Scientist: The starting design is an 84-residue minibinder against MobC, a plasmid mobilization relaxosome protein from Bacteroidales.

Target: MKENRTKVIRARLSEEEKEQVFRRAKAEGVTLSMYLRKSVLGERITSKADIQTVFELKKIGTNLNQLAKHVNSLPVDENIRLSLESIEMYIKELKQITDKLI

Starting design: NELEKIKKLLEKLIAILKEDQVEQEEYIKRAKERVEEDEEDEDVEEEELEAARQKYKALILYYDGSSSLIRALRKYLKRVEAEL

Backbone model:
Amino acid sequence: MKENRTKVIRARLSEEEKEQVFRRAKAEGVTLSMYLRKSVLGERITSKADIQTVFELKKIGTNLNQLAKHVNSLPVDENIRLSLESIEMYIKELKQITDKLI
Amino acid sequence: NELEKIKKLLEKLIAILKEDQVEQEEYIKRAKERVEEDEEDEDVEEEELEAARQKYKALILYYDGSSSLIRALRKYLKRVEAEL
Repeated sequence: MKENRTKVIRARLSEEEKEQVFRRAKAEGVTLSMYLRKSVLGERITSKADIQTVFELKKIGTNLNQLAKHVNSLPVDENIRLSLESIEMYIKELKQITDKLI
Repeated sequence: NELEKIKKLLEKLIAILKEDQVEQEEYIKRAKERVEEDEEDEDVEEEELEAARQKYKALILYYDGSSSLIRALRKYLKRVEAEL
């Protein structure tokens, strides 16, 4: 069940501390309120890495669909082996990328 | 026989992709659970919820892409087998 957040806690900060907190919230891509709340409660803050992960996964998915279309158009030809080996190397490279993202 | 080598390579590629899909399915399950949790959490901002939804959709697109490639490779494998 969701509760409305109606309570306020206040603290005084130096000018430098205030600027640092604003920069940290901006770097995490979240509101100041969310940054403060999650930091104080020891909760995890979603990072920029999730945005990059979304971008890369969409790109990989699209590229795999395009590769599938390419394979569908290939002739049965004894010289196709180099193309299939290139596909294998690409698949292995994608695996390395996804392992780093997740 | 060169076609036999091609057949074995196709089988290898399909196996690699299928093996990766097992991990992808787990990632999709966790991403879907996160969206469902965030939808019920008042403390989650709309921007956070949308980010969780976009991650889930991106994982589905990745899985669909690998599925499309597996289907294409299986079709090609059957064509190669017909020539053996």

How does it sit?

Colleague: Its two helices lie along a largely helical site. The first lays leucines against target Leu84, Glu88 and Ile91, with salt bridges to Arg81, Glu88 and Lys95. The second runs from target Val54 past Leu64 and Ala68 to the loop around Val76. All structures and binding effects here are computed, not measured.

Scientist: The first round is p.Leu13Met+p.Leu69Ile+p.Glu83Asp. Binder Leu13 touches target Glu88, Leu69 meets Leu67, Ala68 and Ile91, and Glu83 rests on Val76. What happens?

Colleague: Predicted affinity falls sharply, and the binder cannot be placed reliably. Isoleucine branches close to the backbone and may fit that hydrophobic patch poorly, but any of the three could be responsible.

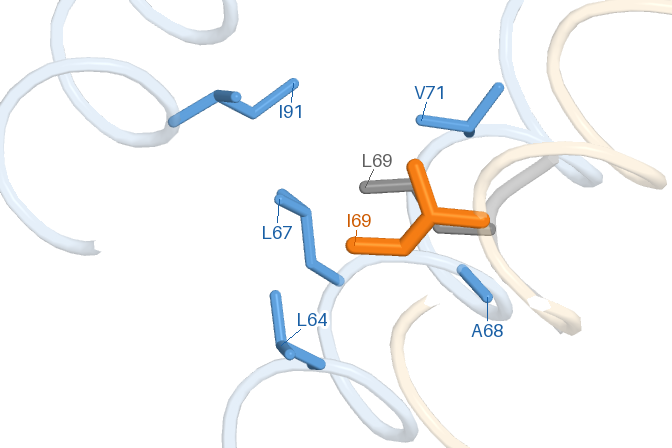
p.Leu69Ile beside target Leu67, Ala68 and Ile91, with the old side chain gray, the new one orange and target residues blue. Dashes in these pictures mark polar contacts in a single prediction; a bond that most other predictions lack is treated as absent in the text.

Scientist: What about p.Asp43Ala+p.Ala72Glu? Binder Asp43 is in a loop with no lasting target contact, while Ala72 sits against target Ala68 and Val71.

Colleague: The modelled interface deteriorates badly. The pose shifts, Glu72 keeps Ala68 but loses Val71, and Ala43 stays clear of the target. I suspect a larger, charged side chain suits that close, nonpolar spot poorly.

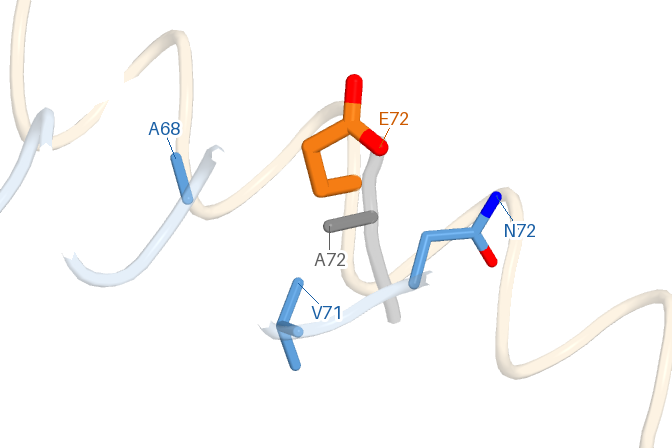
p.Ala72Glu with target Ala68, Val71 and Asn72.

Scientist: Next is p.Ala58Leu alone, where the alanine touches target Val54, Leu57 and Lys58.

Colleague: This is expected to be a much weaker binder, with no dependable pose. The helices probably approach too closely here to accommodate leucine.

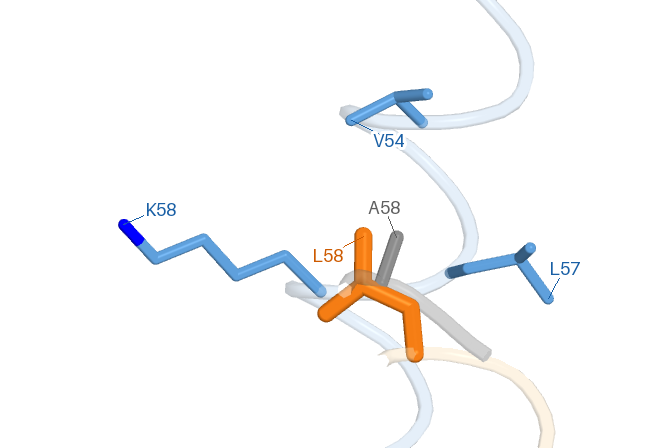
p.Ala58Leu with target Val54, Leu57 and Lys58.

Scientist: And p.Leu9Trp+p.Tyr27Ile+p.Ala58Trp? Besides that same alanine, it replaces Leu9, against target Leu84 and Glu85, and Tyr27, against Ile102.

Colleague: The modelled interaction gets far weaker. Trp9 adds target Arg81 and a hydrogen bond to Glu88, and Trp58 keeps the alanine's neighbours. However, Ile27 only grazes Leu101, and binder Ile6 loses Glu78 and Arg81. Crowding at 58 would fit the leucine result, though the causes cannot be separated.

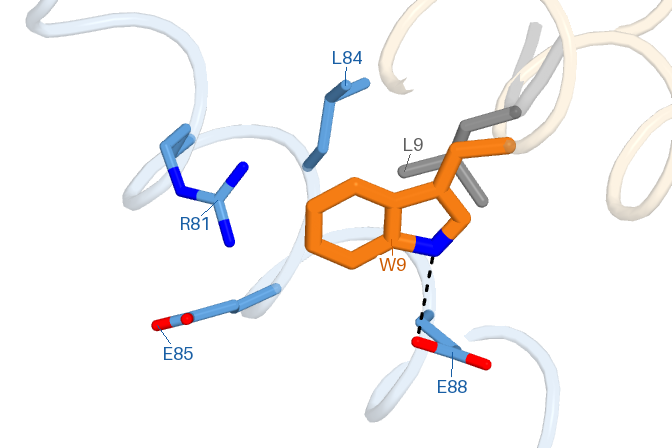
p.Leu9Trp with target Arg81, Leu84, Glu85 and Glu88.

Scientist: Then comes p.Leu9Phe+p.Ile16Met+p.Arg79Val. Leu9 again lies on target Leu84 and Glu85, Ile16 brushes Glu88 and Ile91, and Arg79 touches Val76 and hydrogen-bonds to the Leu74 backbone.

Colleague: Predicted affinity drops steeply, and no trustworthy complex emerges. Valine cannot make arginine's side-chain hydrogen bond, and a ring at 9 may be too bulky, but neither change is isolated.

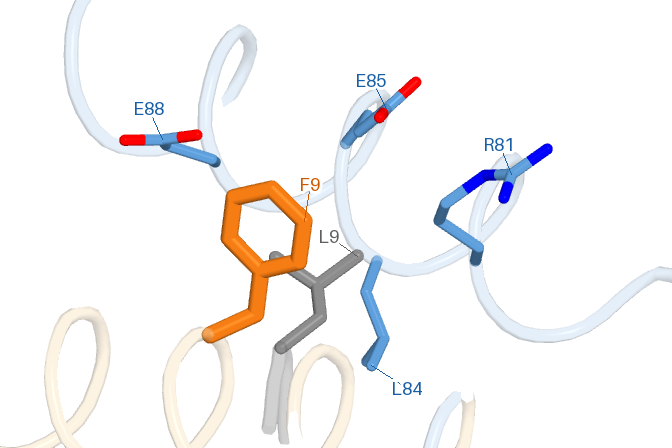
p.Leu9Phe with target Arg81, Leu84, Glu85 and Glu88.

Scientist: What does p.Glu42Phe do, at a loop position with no stable target contact?

Colleague: The modelled interface is essentially unchanged. Phenylalanine finds no lasting partner either, so the starting sequence remains the working design.

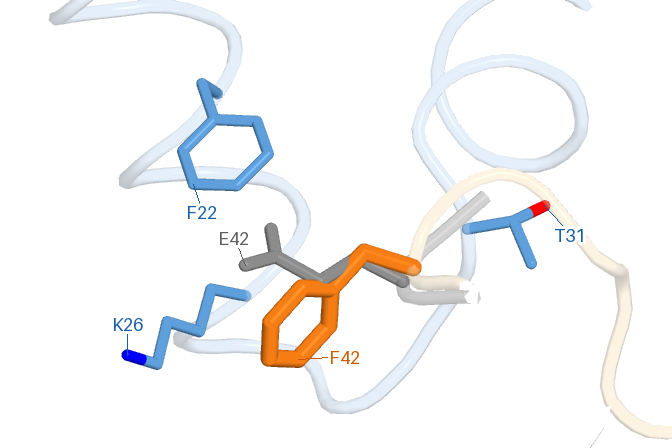
p.Glu42Phe with target Phe22, Lys26 and Thr31, the old binder laid onto the new pose.

Scientist: Now p.Lys55Tyr+p.Ser66Thr. Binder Lys55 touches target Val54, and Ser66 skims Leu64.

Colleague: The modelled interface improves, and both mutations enter the working design. Tyr55 spreads across target Thr53, Val54, Leu57 and Ile102, although binder Tyr62 loses Leu57. Thr66 still only skims Leu64. The ring's coverage of a mostly nonpolar surface is the likelier explanation, though the two changes come together.

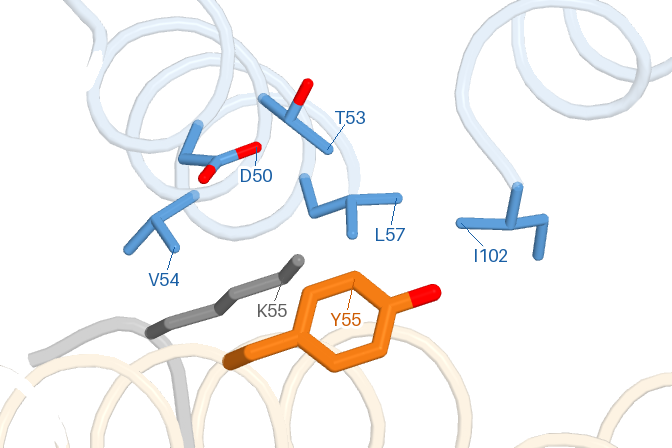
p.Lys55Tyr with target Thr53, Val54, Leu57 and Ile102.

Scientist: How about p.Tyr62Ile+p.Gly65Tyr+p.Leu69Ala? Tyr62 meets target Ile60 and Leu64 and hydrogen-bonds to Thr98. Gly65 lies lightly against Gly61, Leu64 and Asn65, and Leu69 covers Leu67, Ala68 and Ile91.

Colleague: The modelled interaction weakens drastically, leaving the pose uncertain. Tyrosine may not fit where glycine faces the target helix, and alanine gives up most of leucine's hydrophobic surface. The part played by Ile62 is unclear.

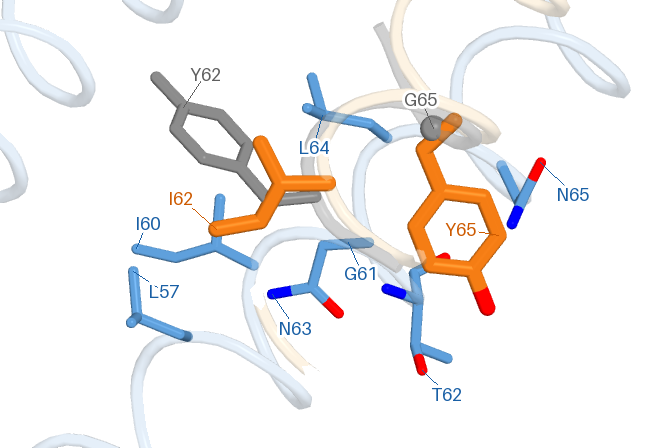
p.Tyr62Ile+p.Gly65Tyr with target Ile60, Gly61, Leu64 and Asn65, the variant laid onto the earlier design's pose.

Scientist: The next round is p.Tyr27Trp, where the tyrosine rests on target Ile102.

Colleague: Predicted affinity rises, so Trp27 is carried forward. It reaches both Thr98 and Ile102, plausibly because the wider ring covers more of the target helix's end. Elsewhere, binder Leu13 gains Leu84 and Tyr62 regains Leu57, while Tyr55 loses Ile102 and Ile6 loses Arg81.

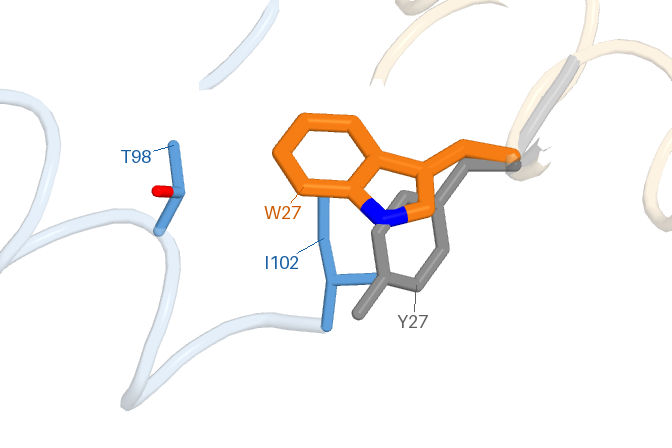
p.Tyr27Trp with target Thr98 and Ile102, the old binder laid onto the new pose.

Scientist: And p.Arg34Gln? The arginine makes only glancing contact with target Thr46.

Colleague: Predicted affinity holds about level, and the mutation is not kept. Gln34 has no regular partner, which suggests the original contact matters little.

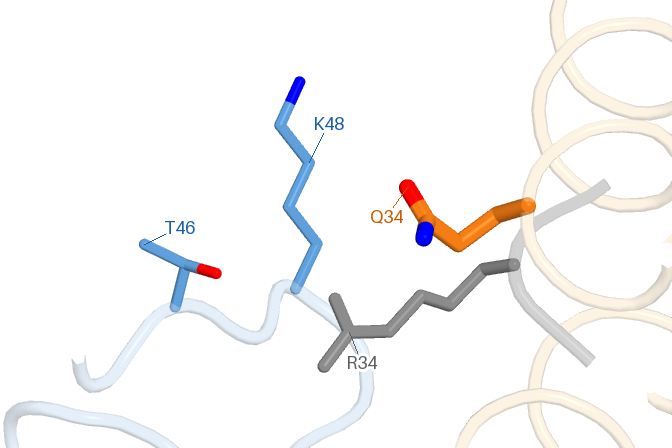
p.Arg34Gln with target Thr46 and Lys48.

Scientist: What about p.Ile6Ser, where the isoleucine touches target Glu78 and Ile80?

Colleague: The modelled interaction stays much the same, and the working design retains Ile6. Serine still meets Ile80, and binder Tyr76 picks up Val71. This edge position seems to tolerate a small polar residue.

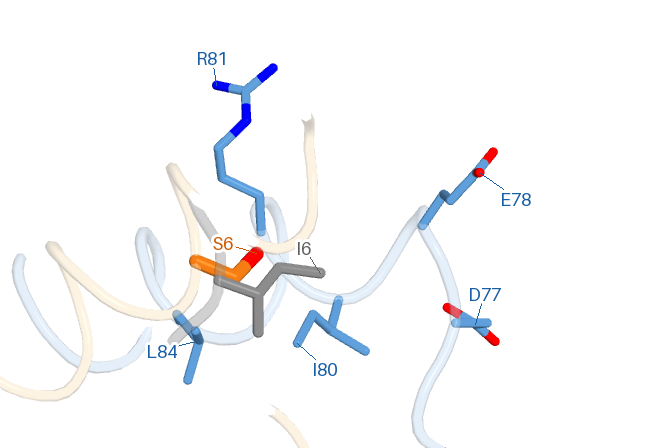
p.Ile6Ser with target Glu78, Ile80 and Arg81.

Scientist: Consider p.Asp20Trp+p.Ser68Asn+p.Tyr76Leu. In the working design, Asp20 only brushes target Ile91, and Ser68 hydrogen-bonds to Asn65. Tyr76 touches Leu74, Pro75, Val76 and Ile80 and hydrogen-bonds to the Pro75 backbone.

Colleague: This is expected to be a stronger binder, and all three are kept. Trp20 lies across target Ile91, Leu94 and Lys95, and Asn68 preserves the bond to Asn65. Leu76 gives up the backbone bond and nestles among Val71, Leu74 and Ile80. Binder Val80 gains Val76 and Tyr62 bonds to Thr98, while Ala58 loses Val54 and Leu57. Better hydrophobic coverage probably helps, but no single mutation can take the credit.

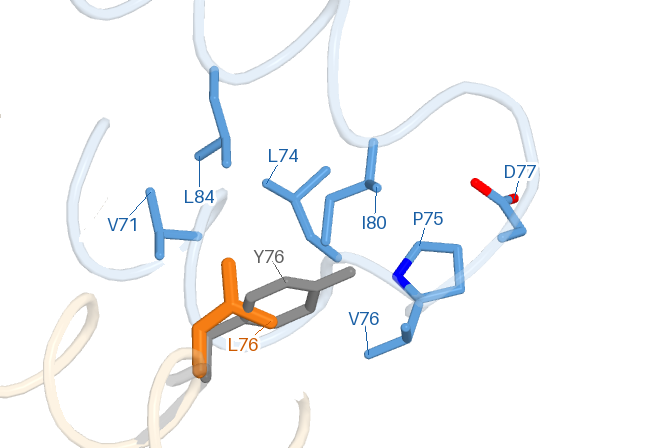
p.Tyr76Leu with target Val71, Leu74, Pro75, Val76 and Ile80.

Scientist: Next, p.Ala58Gly+p.Asn68Tyr+p.Arg79Glu. Binder Ala58 now touches target Lys58, Asn68 bonds to Asn65, and Arg79 holds the Leu74 backbone and touches Val76.

Colleague: The modelled interface deteriorates. Tyr68 reaches target Asn65, Ala68 and Lys69 and hydrogen-bonds to Asn72 instead. Gly58 and Glu79 keep only faint contacts, and binder Glu83 loses Val76. Glutamate cannot donate arginine's hydrogen bond, and glycine tends to loosen helices, so either could contribute.

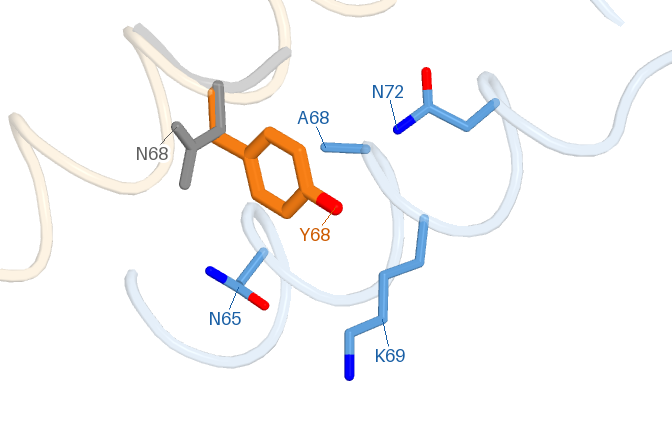
p.Asn68Tyr with target Asn65, Ala68, Lys69 and Asn72.

Scientist: What follows from p.Leu13Glu+p.Gln54Trp? Leu13 lies against target Leu84 and Glu88, and Gln54 hydrogen-bonds to Lys58.

Colleague: Predicted affinity falls a long way, with no reliable placement of the binder. Glu13 would put a negative charge beside target Glu88 in place of a hydrophobic contact, and Trp54 removes the amide that bonds to Lys58. Both are plausible causes.

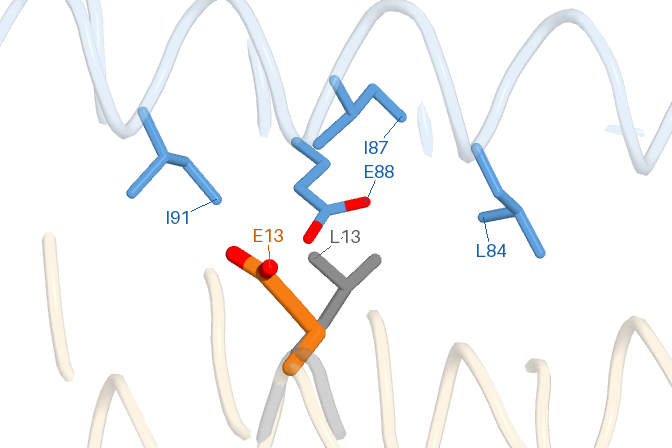
p.Leu13Glu with target Leu84, Ile87, Glu88 and Ile91, the variant laid onto the earlier design's pose.

Scientist: And p.Leu69Met+p.Ala72Tyr? The leucine meets target Leu67, Ala68 and Ile91, and the alanine meets Ala68 and Val71.

Colleague: The modelled interaction becomes much weaker. Both keep their neighbours, with Met69 adding target Leu64 and Tyr72 adding Asn72. Farther away, binder Ala58 and Leu61 lose Lys58, and Glu83 loses Val76. Bulk at 72 may disturb how the helix sits, consistent with the glutamate round, though methionine could share the blame.

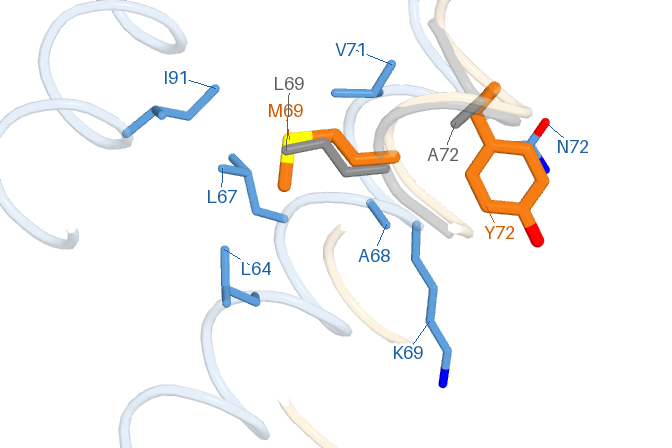
p.Leu69Met+p.Ala72Tyr with target Leu64, Leu67, Ala68, Val71, Asn72 and Ile91.

Scientist: Then p.Tyr62Leu+p.Leu76Ile. Tyr62 touches target Leu57, Ile60, Leu64 and Thr98, hydrogen-bonding to that threonine. Leu76 sits among Val71, Leu74 and Ile80.

Colleague: Predicted affinity hardly moves, and neither is adopted. Leu62 makes only light contacts and Ile76 loses Ile80, while binder Trp20 trades Ile91 for Leu64 and Thr98. That shift may compensate, but the contacts don't fully explain the tolerance.

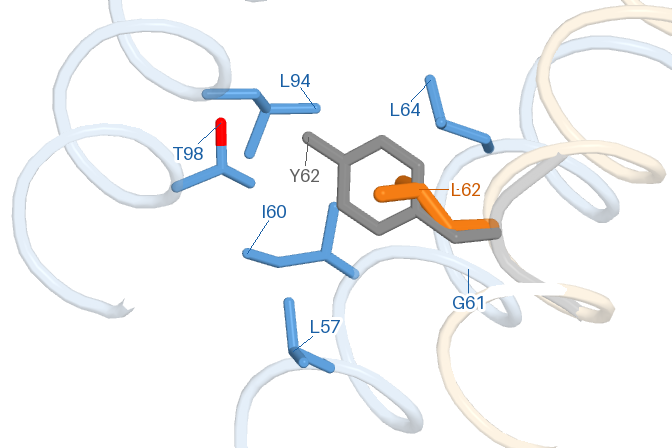
p.Tyr62Leu with target Leu57, Ile60, Leu64 and Thr98.

Scientist: Which design comes out best overall?

Colleague: The one carrying p.Asp20Trp+p.Tyr27Trp+p.Lys55Tyr+p.Ser66Thr+p.Ser68Asn+p.Tyr76Leu. It is expected to be a much stronger binder than the start, and its interface is predicted with confidence.

Final design: NELEKIKKLLEKLIAILKEWQVEQEEWIKRAKERVEEDEEDEDVEEEELEAARQYYKALILYYDGTSNLIRALRKLLKRVEAEL

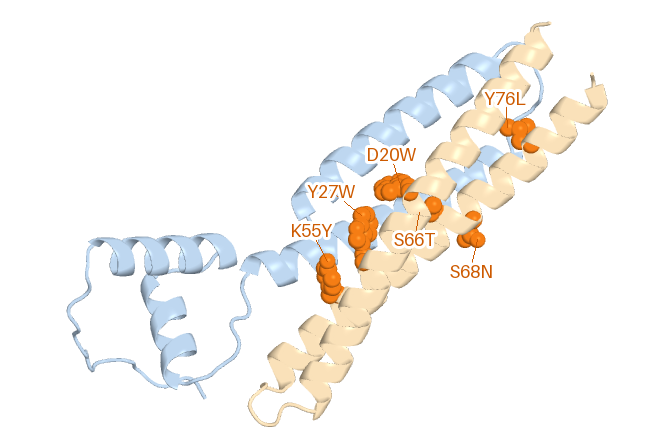
The whole final complex, with the target pale blue, the binder pale orange and side chains that differ from the start as orange spheres.

Scientist: So what does this target want from a binder?

Colleague: The predictions favor broad rings over its hydrophobic surface: binder Trp27 on target Thr98 and Ile102, Trp20 on Ile91 and Leu94, and Tyr55 on Val54 and Leu57. Only Trp27's benefit is seen in isolation. Leucines at binder 9, 13, 69 and 76 cover target Leu84, Leu67, Ile91 and Val71, while 62 and 76 tolerate some hydrophobic substitution.

They also favor keeping alanine at binder 58 and 72 and glycine at 65, where the helices seem to run close. Binder Gln54, Asn68 and Arg79 supply hydrogen bonds to target Lys58, Asn65 and the Leu74 backbone, and Glu2 and Lys12 pair with Arg81 and Glu88.

Avoid bulk at those tight positions, acids at binder 13, 72 and 79, and probably rings at 9, remembering that most of these warnings rest on combined mutations. The changes at binder 6, 34 and 42 make little predicted difference, and extra contacts elsewhere do not guarantee a stronger modelled interaction.